# Tracing substitutions in a nanobody against a PqqD family protein

The starting design was a 114-residue nanobody (VHH), modelled with all three of its binding loops, the CDRs, against a PqqD family protein from Nocardioides. Every structure and outcome here reflects how a prediction model saw the interface, and none was measured in a laboratory.

Target sequence: MTTYAIADDIAWVSREELDAGGLPVAYVAPLPHGPAVVLEGSACLVWLLVAQGGTLEEIVEEAAELAGLAPSEVAADVEVLLTDLVAMGVVRTQ

Starting nanobody: QVQLVESGGGLVQVGGSLRLSCVVSGSTFTLYDMGWYRQAPGKRREMVADINFASITNYAGSVKGRFTISRDNAKKTSYLQMNNVKPEDTGVYYCRLLRLTDYWGQGTQVTVSS

Residues are numbered sequentially along each chain, not by an antibody scheme. The binder's CDR1 gathered around target Asp77, with Phe29, Thr30 and Leu31 making backbone hydrogen bonds to it while Thr28 and Tyr32 rested against it. In CDR2, Phe53 lay on target Leu45 and Ala67, and Asn58 hydrogen-bonded to the backbone of target Gly21. In CDR3, Arg96 and Arg99 formed salt bridges with target Glu40 and Asp84, respectively.

A script chose the substitutions, and each trial was built on and compared with the best design so far.

## Trial 1: L31I/Y32E/L100F

L31I/Y32E/L100F came out behind the starting design in the prediction. Binder Leu31 had touched target Val74 and Asp77, Tyr32 target Asp77 and Leu81, and Leu100 target Asp84, Leu85 and Met88. The variant could not be placed reliably. A glutamate beside Asp77 may have been repelled, though the other substitutions could also have been responsible.

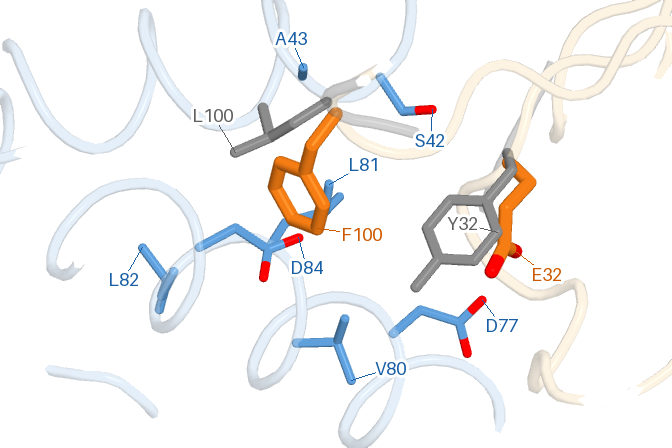
L100F and Y32E laid onto the earlier pose, with old side chains gray, new ones orange and target residues, including Asp77, Leu81 and Asp84, blue. Only one of the repeated predictions is pictured each time, with dashes for its possible hydrogen bonds; the text goes by what most predictions agree on, which may be fewer bonds.

## Trial 2: L31Y

L31Y alone put the design far behind in the prediction. The binder's leucine had combined packing on target Val74 and Asp77 with backbone hydrogen bonds to target Ser42 and Asp77. No dependable pose emerged with tyrosine, whose larger ring may not have fitted where the loop ran so close to the target.

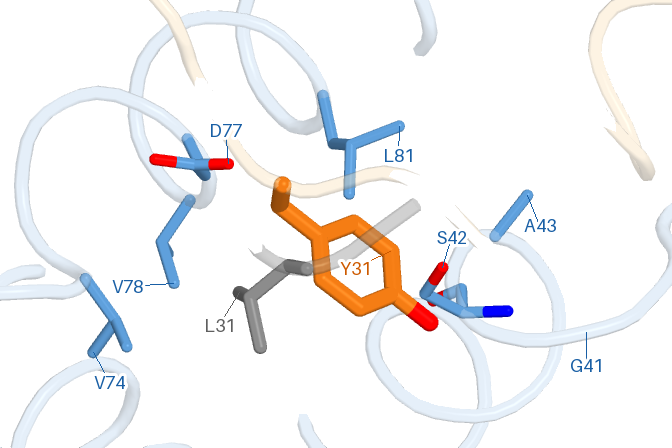
L31Y overlaid on the earlier pose, among target Ser42, Val74, Asp77 and Leu81.

## Trial 3: T28I/L31N/L100R

With T28I/L31N/L100R, the prediction came out far behind. Binder Thr28 had rested on target Ala76 and Asp77, while Leu31 and Leu100 met partly nonpolar surfaces. The new contacts were uncertain, but replacing both leucines with polar side chains plausibly sacrificed hydrophobic packing.

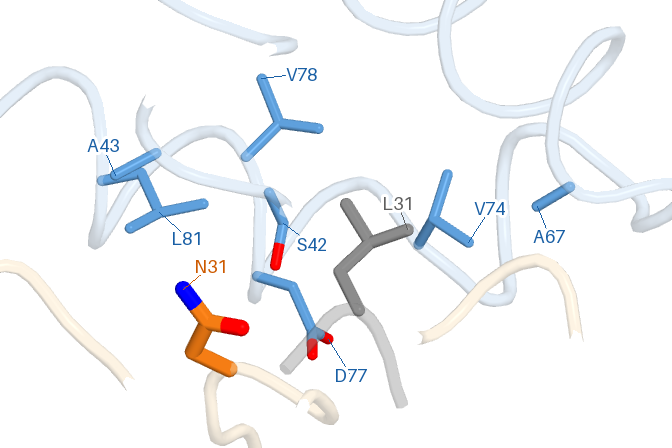
L31N superimposed on the earlier pose, near target Ser42, Val74 and Asp77.

## Trial 4: F53R/R96W/L98I

F53R/R96W/L98I also fell far behind in the prediction. It put a charge where binder Phe53 had met target Leu45 and Ala67, removed the arginine paired with target Glu40, and reshaped the leucine beside that glutamate. Without a trustworthy pose, and with all three changed together, their costs could not be separated.

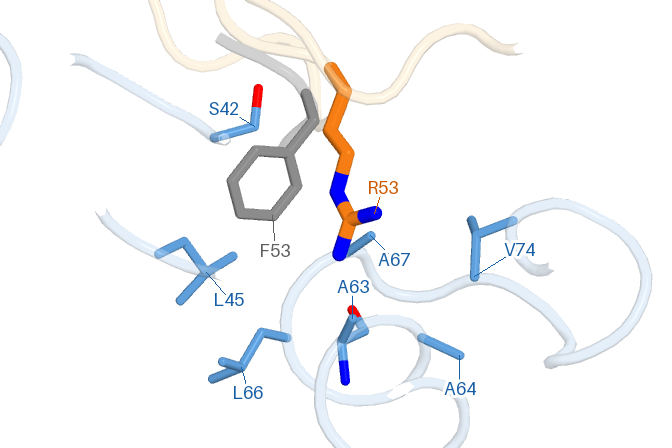
F53R laid onto the earlier pose, beside target Leu45, Leu66 and Ala67.

## Trial 5: Y32H/F53N/L100Y

The prediction placed Y32H/F53N/L100Y far behind. Each original binder residue had touched a target leucine: Tyr32 met Leu81, Phe53 met Leu45, and Leu100 met Leu85. The more polar replacements may have suited those surfaces less well, although their positions were unresolved.

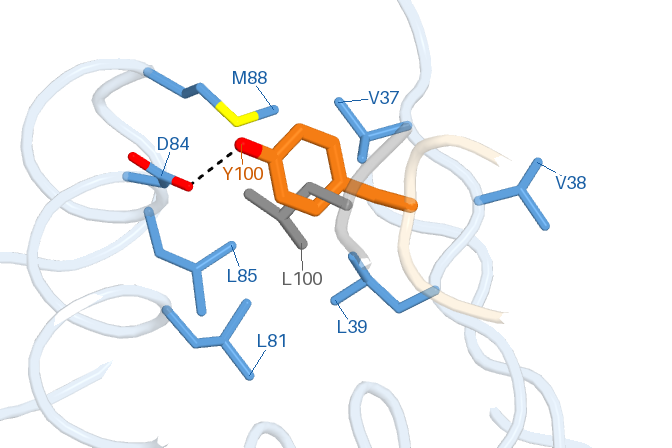
L100Y with target Leu81, Asp84, Leu85 and Met88.

## Trial 6: L98V

L98V came out behind in the prediction. Binder Leu98 had leaned on target Glu40, and the valine variant had no reliable placement. Valine is shorter and branches nearer the backbone, so even this conservative substitution may have disturbed the fit.

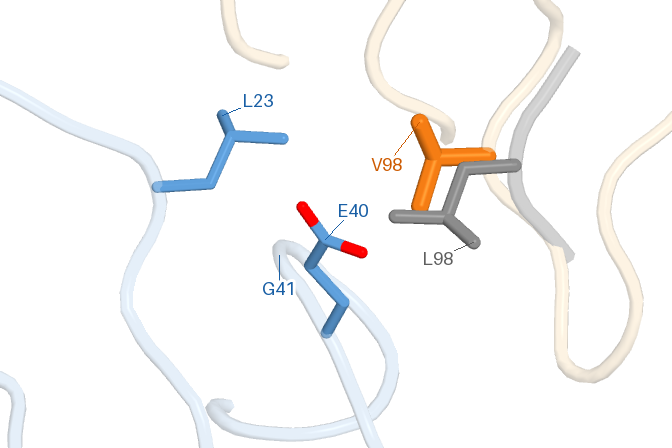
L98V near target Leu23, Glu40 and Gly41.

## Trial 7: T30D

T30D left the design behind in the prediction. Binder Thr30 had made a backbone hydrogen bond to target Asp77. The new arrangement was uncertain, but repulsion between neighbouring carboxylates is a reasonable inference: a residue that bonds through its backbone still needs a side chain that suits its surroundings.

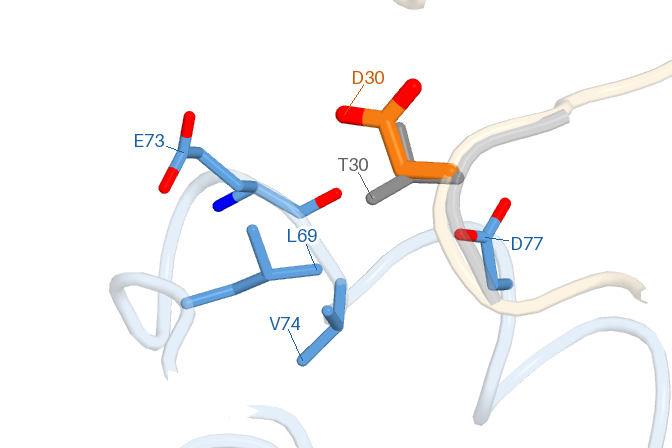
T30D with target Leu69, Glu73, Val74 and Asp77.

## Trial 8: F29Y/T30L/S55G

F29Y/T30L/S55G finished behind in the prediction, and the starting design remained the best design so far. Binder Phe29 and Thr30 had bonded through the backbone to target Asp77, whereas Ser55 had no consistent partner. No clear pose emerged, and the contacts did not explain the result.

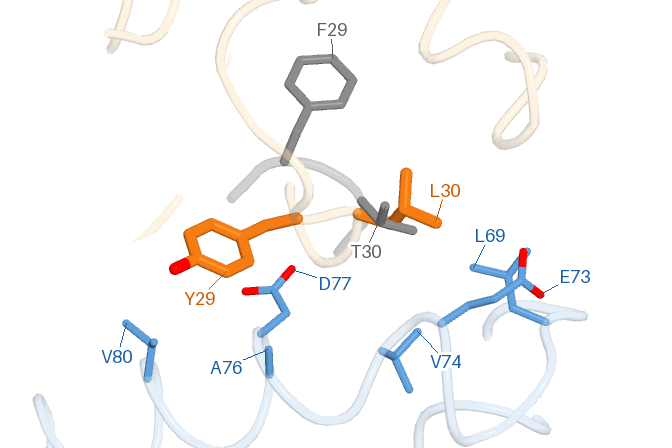
T30L and F29Y beside target Leu69, Glu73, Asp77 and Val80.

## Trial 9: F29Y/T30F/N58S

F29Y/T30F/N58S came out ahead in the prediction and was carried forward. The pose shifted. Binder Tyr29 packed against target Asp77 and Val80 in place of the earlier backbone bond. Binder Phe30 kept its bond to Asp77 and added packing on target Leu69 and Glu73. Binder Ser58 lay against target Gly22 and Leu23, giving up the bond to Gly21.

Elsewhere, the backbone bond to target Ser42 passed from binder Leu31 to Tyr32, which left target Asp77 and Leu81. Binder Leu31 reached Leu81, and binder Asp33 met target Gly41. The broad ring at position 30 may have helped by covering more surface. Trial 8 shared F29Y but also differed at positions 55 and 58, so Phe30 could not take sole credit.

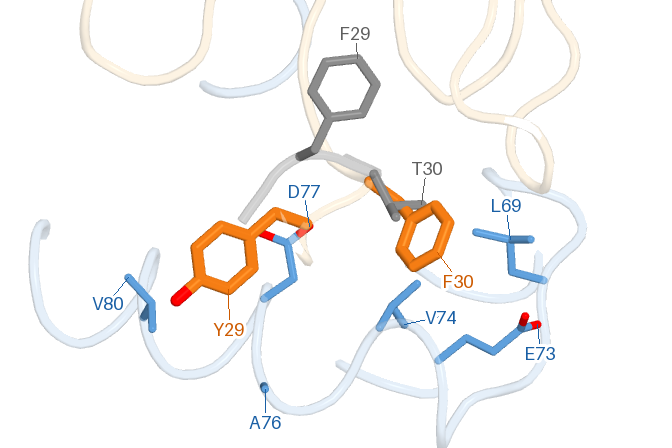
T30F and F29Y beside target Leu69, Glu73, Asp77 and Val80.

## Trial 10: F53S

F53S dropped far behind the best design so far in the prediction. Binder Phe53 had by now nestled among target Ser42, Leu45, Val46, Leu66 and Ala67, with a backbone hydrogen bond to Ser42. Serine gave no credible pose. This single substitution suggested that the largely hydrophobic patch needed a large nonpolar partner, consistent with trials 4 and 5.

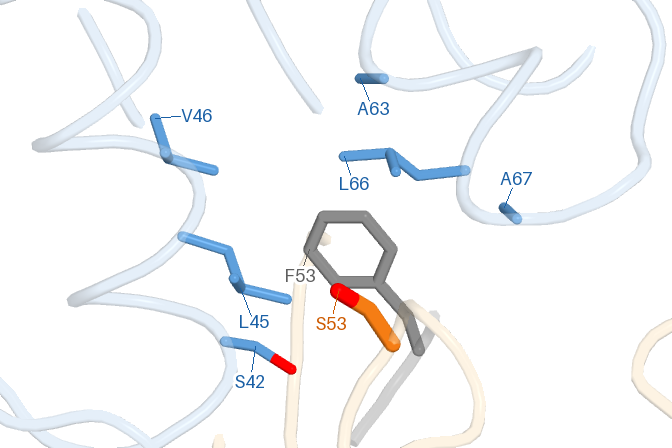
F53S overlaid on the earlier pose, among target Leu45, Val46, Leu66 and Ala67.

## Trial 11: N52D

N52D moved the design ahead in the prediction and was kept. Binder Asn52 had touched target Leu45, and aspartate added target Gly41 and Ser42, while binder Leu31 lost contact with target Val74. The two side chains are similar in size, so charge may have mattered. Ser42 lies near the start of a helix, where a carboxylate is often favorable, although only packing was seen.

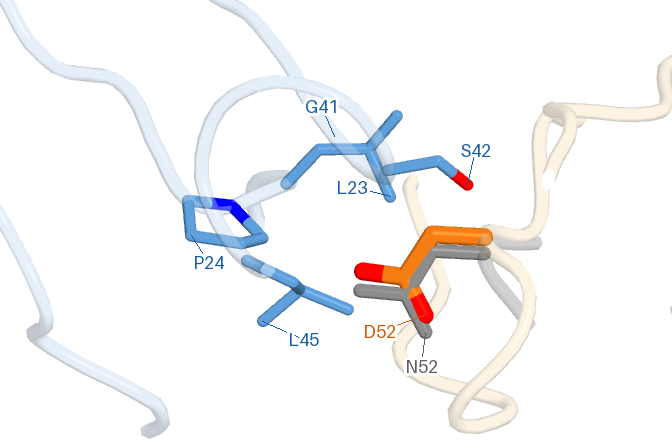
N52D with target Gly41, Ser42 and Leu45.

## Trial 12: I56L

In the prediction, I56L came out behind. Binder Ile56 had spanned target Leu18, Leu23 and Pro24, but leucine retained only Pro24. Moving the side chain's branch apparently cost nonpolar packing, which a gained contact between binder Leu100 and target Asp84 did not offset.

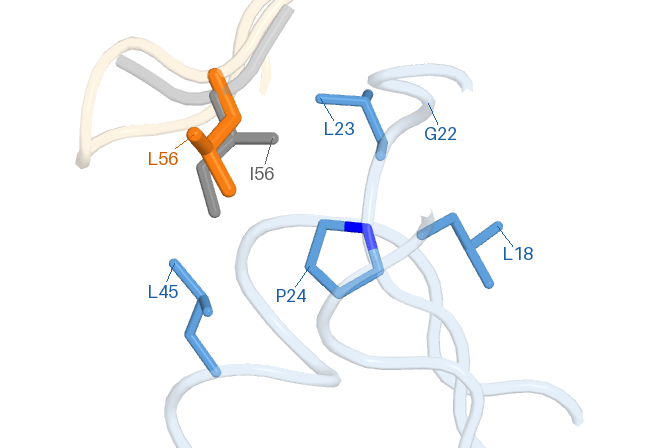
I56L near target Leu18, Leu23 and Pro24.

## Trial 13: I51L/D52S/S58D

I51L/D52S/S58D ended up behind in the prediction. In a shifted pose, binder position 51 lost its faint contact with target Leu23. Binder Ser52 only grazed Leu23, leaving target Gly41, Ser42 and Leu45, and position 58 moved from target Gly22 and Leu23 to Gly21 and Gly22. CDR1 gained some contacts but lost others, including the bond from Tyr32 to target Ser42. Losing Asp52 was a plausible cause, though not an isolated one.

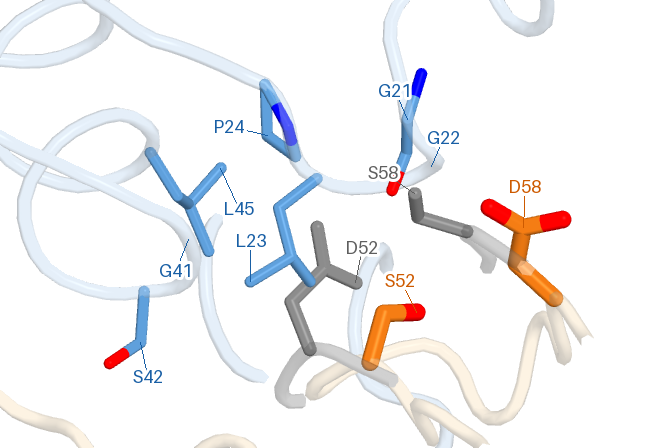
D52S and S58D with target Gly21, Gly22, Leu23 and Ser42.

## Trial 14: Y29K/D33S/R99H

Y29K/D33S/R99H landed far behind in the prediction. Binder Asp33 had been hydrogen-bonded to target Ser42, including its backbone. Binder Arg99 had by this stage paired with target Asp77 and touched Leu81, while Tyr29 covered target Asp77 and Val80. The variant's placement was unreliable, perhaps because several anchors changed at once.

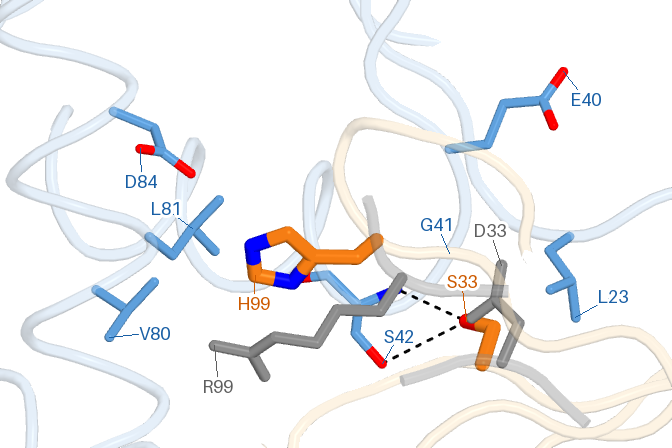
D33S and R99H with target Gly41, Ser42, Leu81 and Asp84.

## Trial 15: I51T/R99F/D102T

The prediction put I51T/R99F/D102T ahead, making it the best design so far. Binder Phe99 exchanged the arginine's salt bridge for packing across target Asp77, Val80 and Leu81. Binder Thr51 only brushed target Leu23, as isoleucine had, and position 102 still had no steady contact. Binder Tyr29, Leu31 and Phe53 gained target Ala76, Val74 and Ala63, respectively, while Leu31 lost Leu81.

An aromatic ring on the helix's nonpolar face was the most visible explanation, but the threonines could have contributed indirectly.

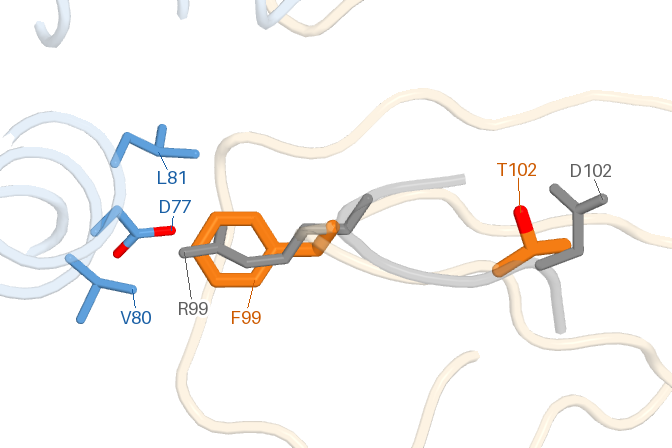
R99F and D102T with target Asp77, Val80 and Leu81.

## Trial 16: Y32F/F53L/S58R

Y32F/F53L/S58R came out far behind in the prediction. Binder positions 32 and 53 both lost their backbone bonds to target Ser42, and Leu53 no longer reached target Val46 or Ala63. Binder Arg58 traded target Leu23 for Gly21. Binder Asp52 also left target Gly41 and Ser42, and Tyr29 left target Ala76. Together, the substitutions appeared to loosen the region around Ser42.

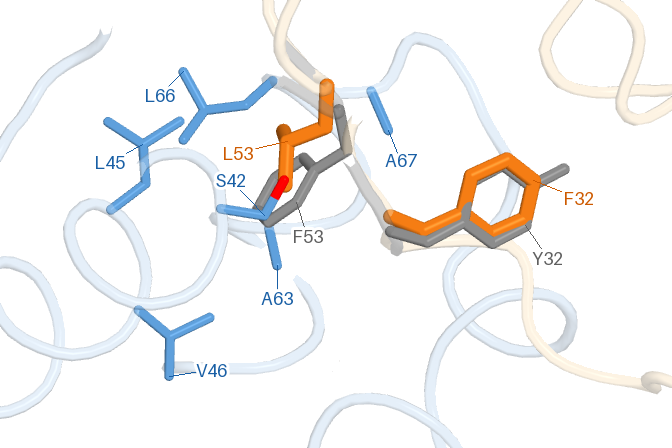
F53L and Y32F among target Ser42, Leu45, Val46 and Ala63.

## Trial 17: D33R/F53K/I56V

With D33R/F53K/I56V, the design fell far behind in the prediction. The binder's charge beside target Ser42 was reversed, lysine replaced the ring on the hydrophobic patch, and the side chain on target Leu23 and Pro24 was shortened. Any of these could have hurt, and no dependable pose showed what followed.

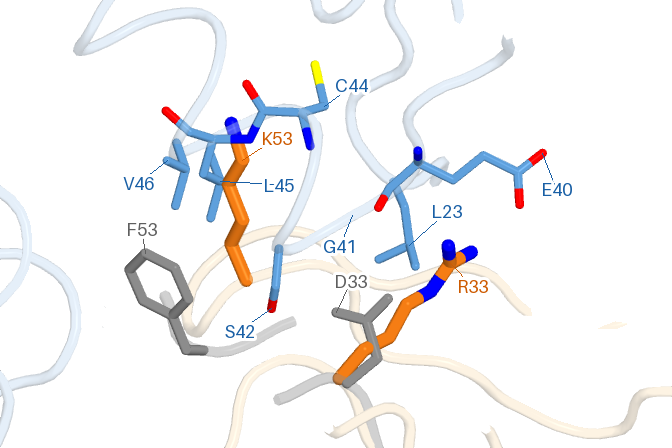
F53K and D33R laid onto the earlier pose, near target Glu40, Ser42 and Leu45.

## Trial 18: Y29D/D52W/F99P

The prediction left Y29D/D52W/F99P far behind. The binder lost the rings that had covered target Asp77 and Val80, and gained a bulky tryptophan where aspartate had fitted against target Gly41, Ser42 and Leu45. Charge repulsion, crowding and proline's backbone restriction were all possible, but the geometry stayed unresolved.

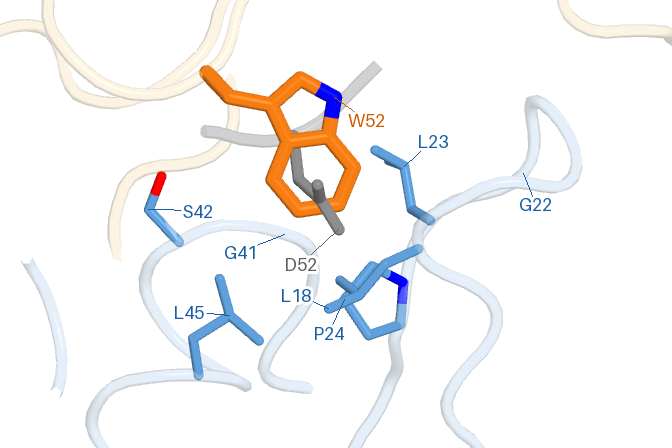
D52W with target Leu23, Gly41, Ser42 and Leu45.

## Trial 19: D33L/I56R/F99K

D33L/I56R/F99K came out far behind in the prediction. Leucine could not supply the side-chain hydrogen bonding of binder Asp33 beside target Ser42, and charged residues replaced binder Ile56 and Phe99, which had lain on largely nonpolar surfaces. With no reliable pose, this chemical mismatch remained an inference.

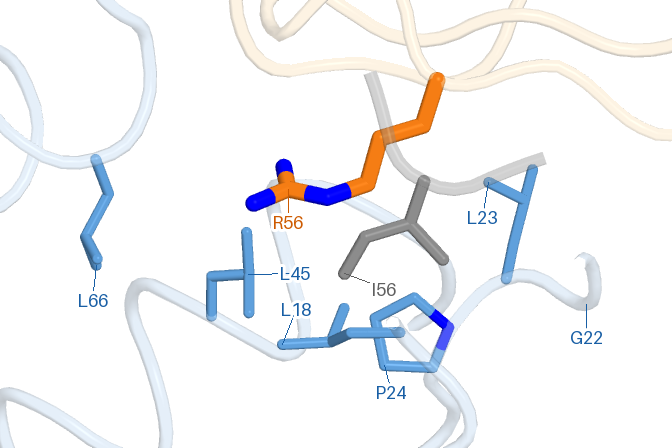
I56R near target Leu18, Leu23 and Pro24.

## The final design and what the target wants

The best design overall came from trial 15. It carried F29Y/T30F/I51T/N52D/N58S/R99F/D102T and came out far ahead of the start in the prediction, with a confidently modelled interface.

Final nanobody: QVQLVESGGGLVQVGGSLRLSCVVSGSTYFLYDMGWYRQAPGKRREMVADTDFASITSYAGSVKGRFTISRDNAKKTSYLQMNNVKPEDTGVYYCRLLFLTTYWGQGTQVTVSS

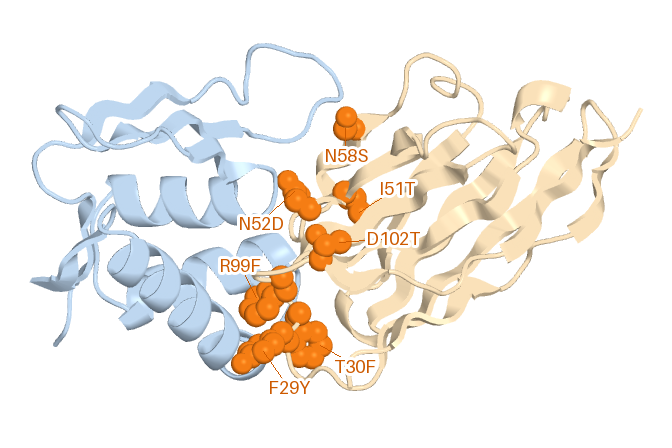
The whole final complex, with the target pale blue, the binder pale orange and side chains that differ from the start as orange spheres.

The predictions favored phenylalanine at binder position 53, on the patch formed by target Leu45, Val46, Ala63, Leu66 and Ala67. Around target Gly41 and Ser42 they favored compact aspartates at binder positions 33 and 52, supported by backbone bonds from Tyr32 and Phe53. Along the target helix bearing Asp77, they favored aromatic residues at binder positions 29, 30 and 99, with leucines at 31 and 100. The target loop around Leu23 was best matched by binder Ile56 and a small Ser58. Single substitutions supported Leu31, Asp52, Phe53, Ile56 and, in the starting pose, Leu98, while the other preferences rested on combined changes.

The predictions argued against small or charged side chains at binder position 53, tyrosine at 31, acidic residues facing target Asp77, and the loss of hydrogen bonds to target Ser42. They also favored caution with seemingly conservative substitutions, since the length and branching of a nonpolar side chain appeared to matter on this surface.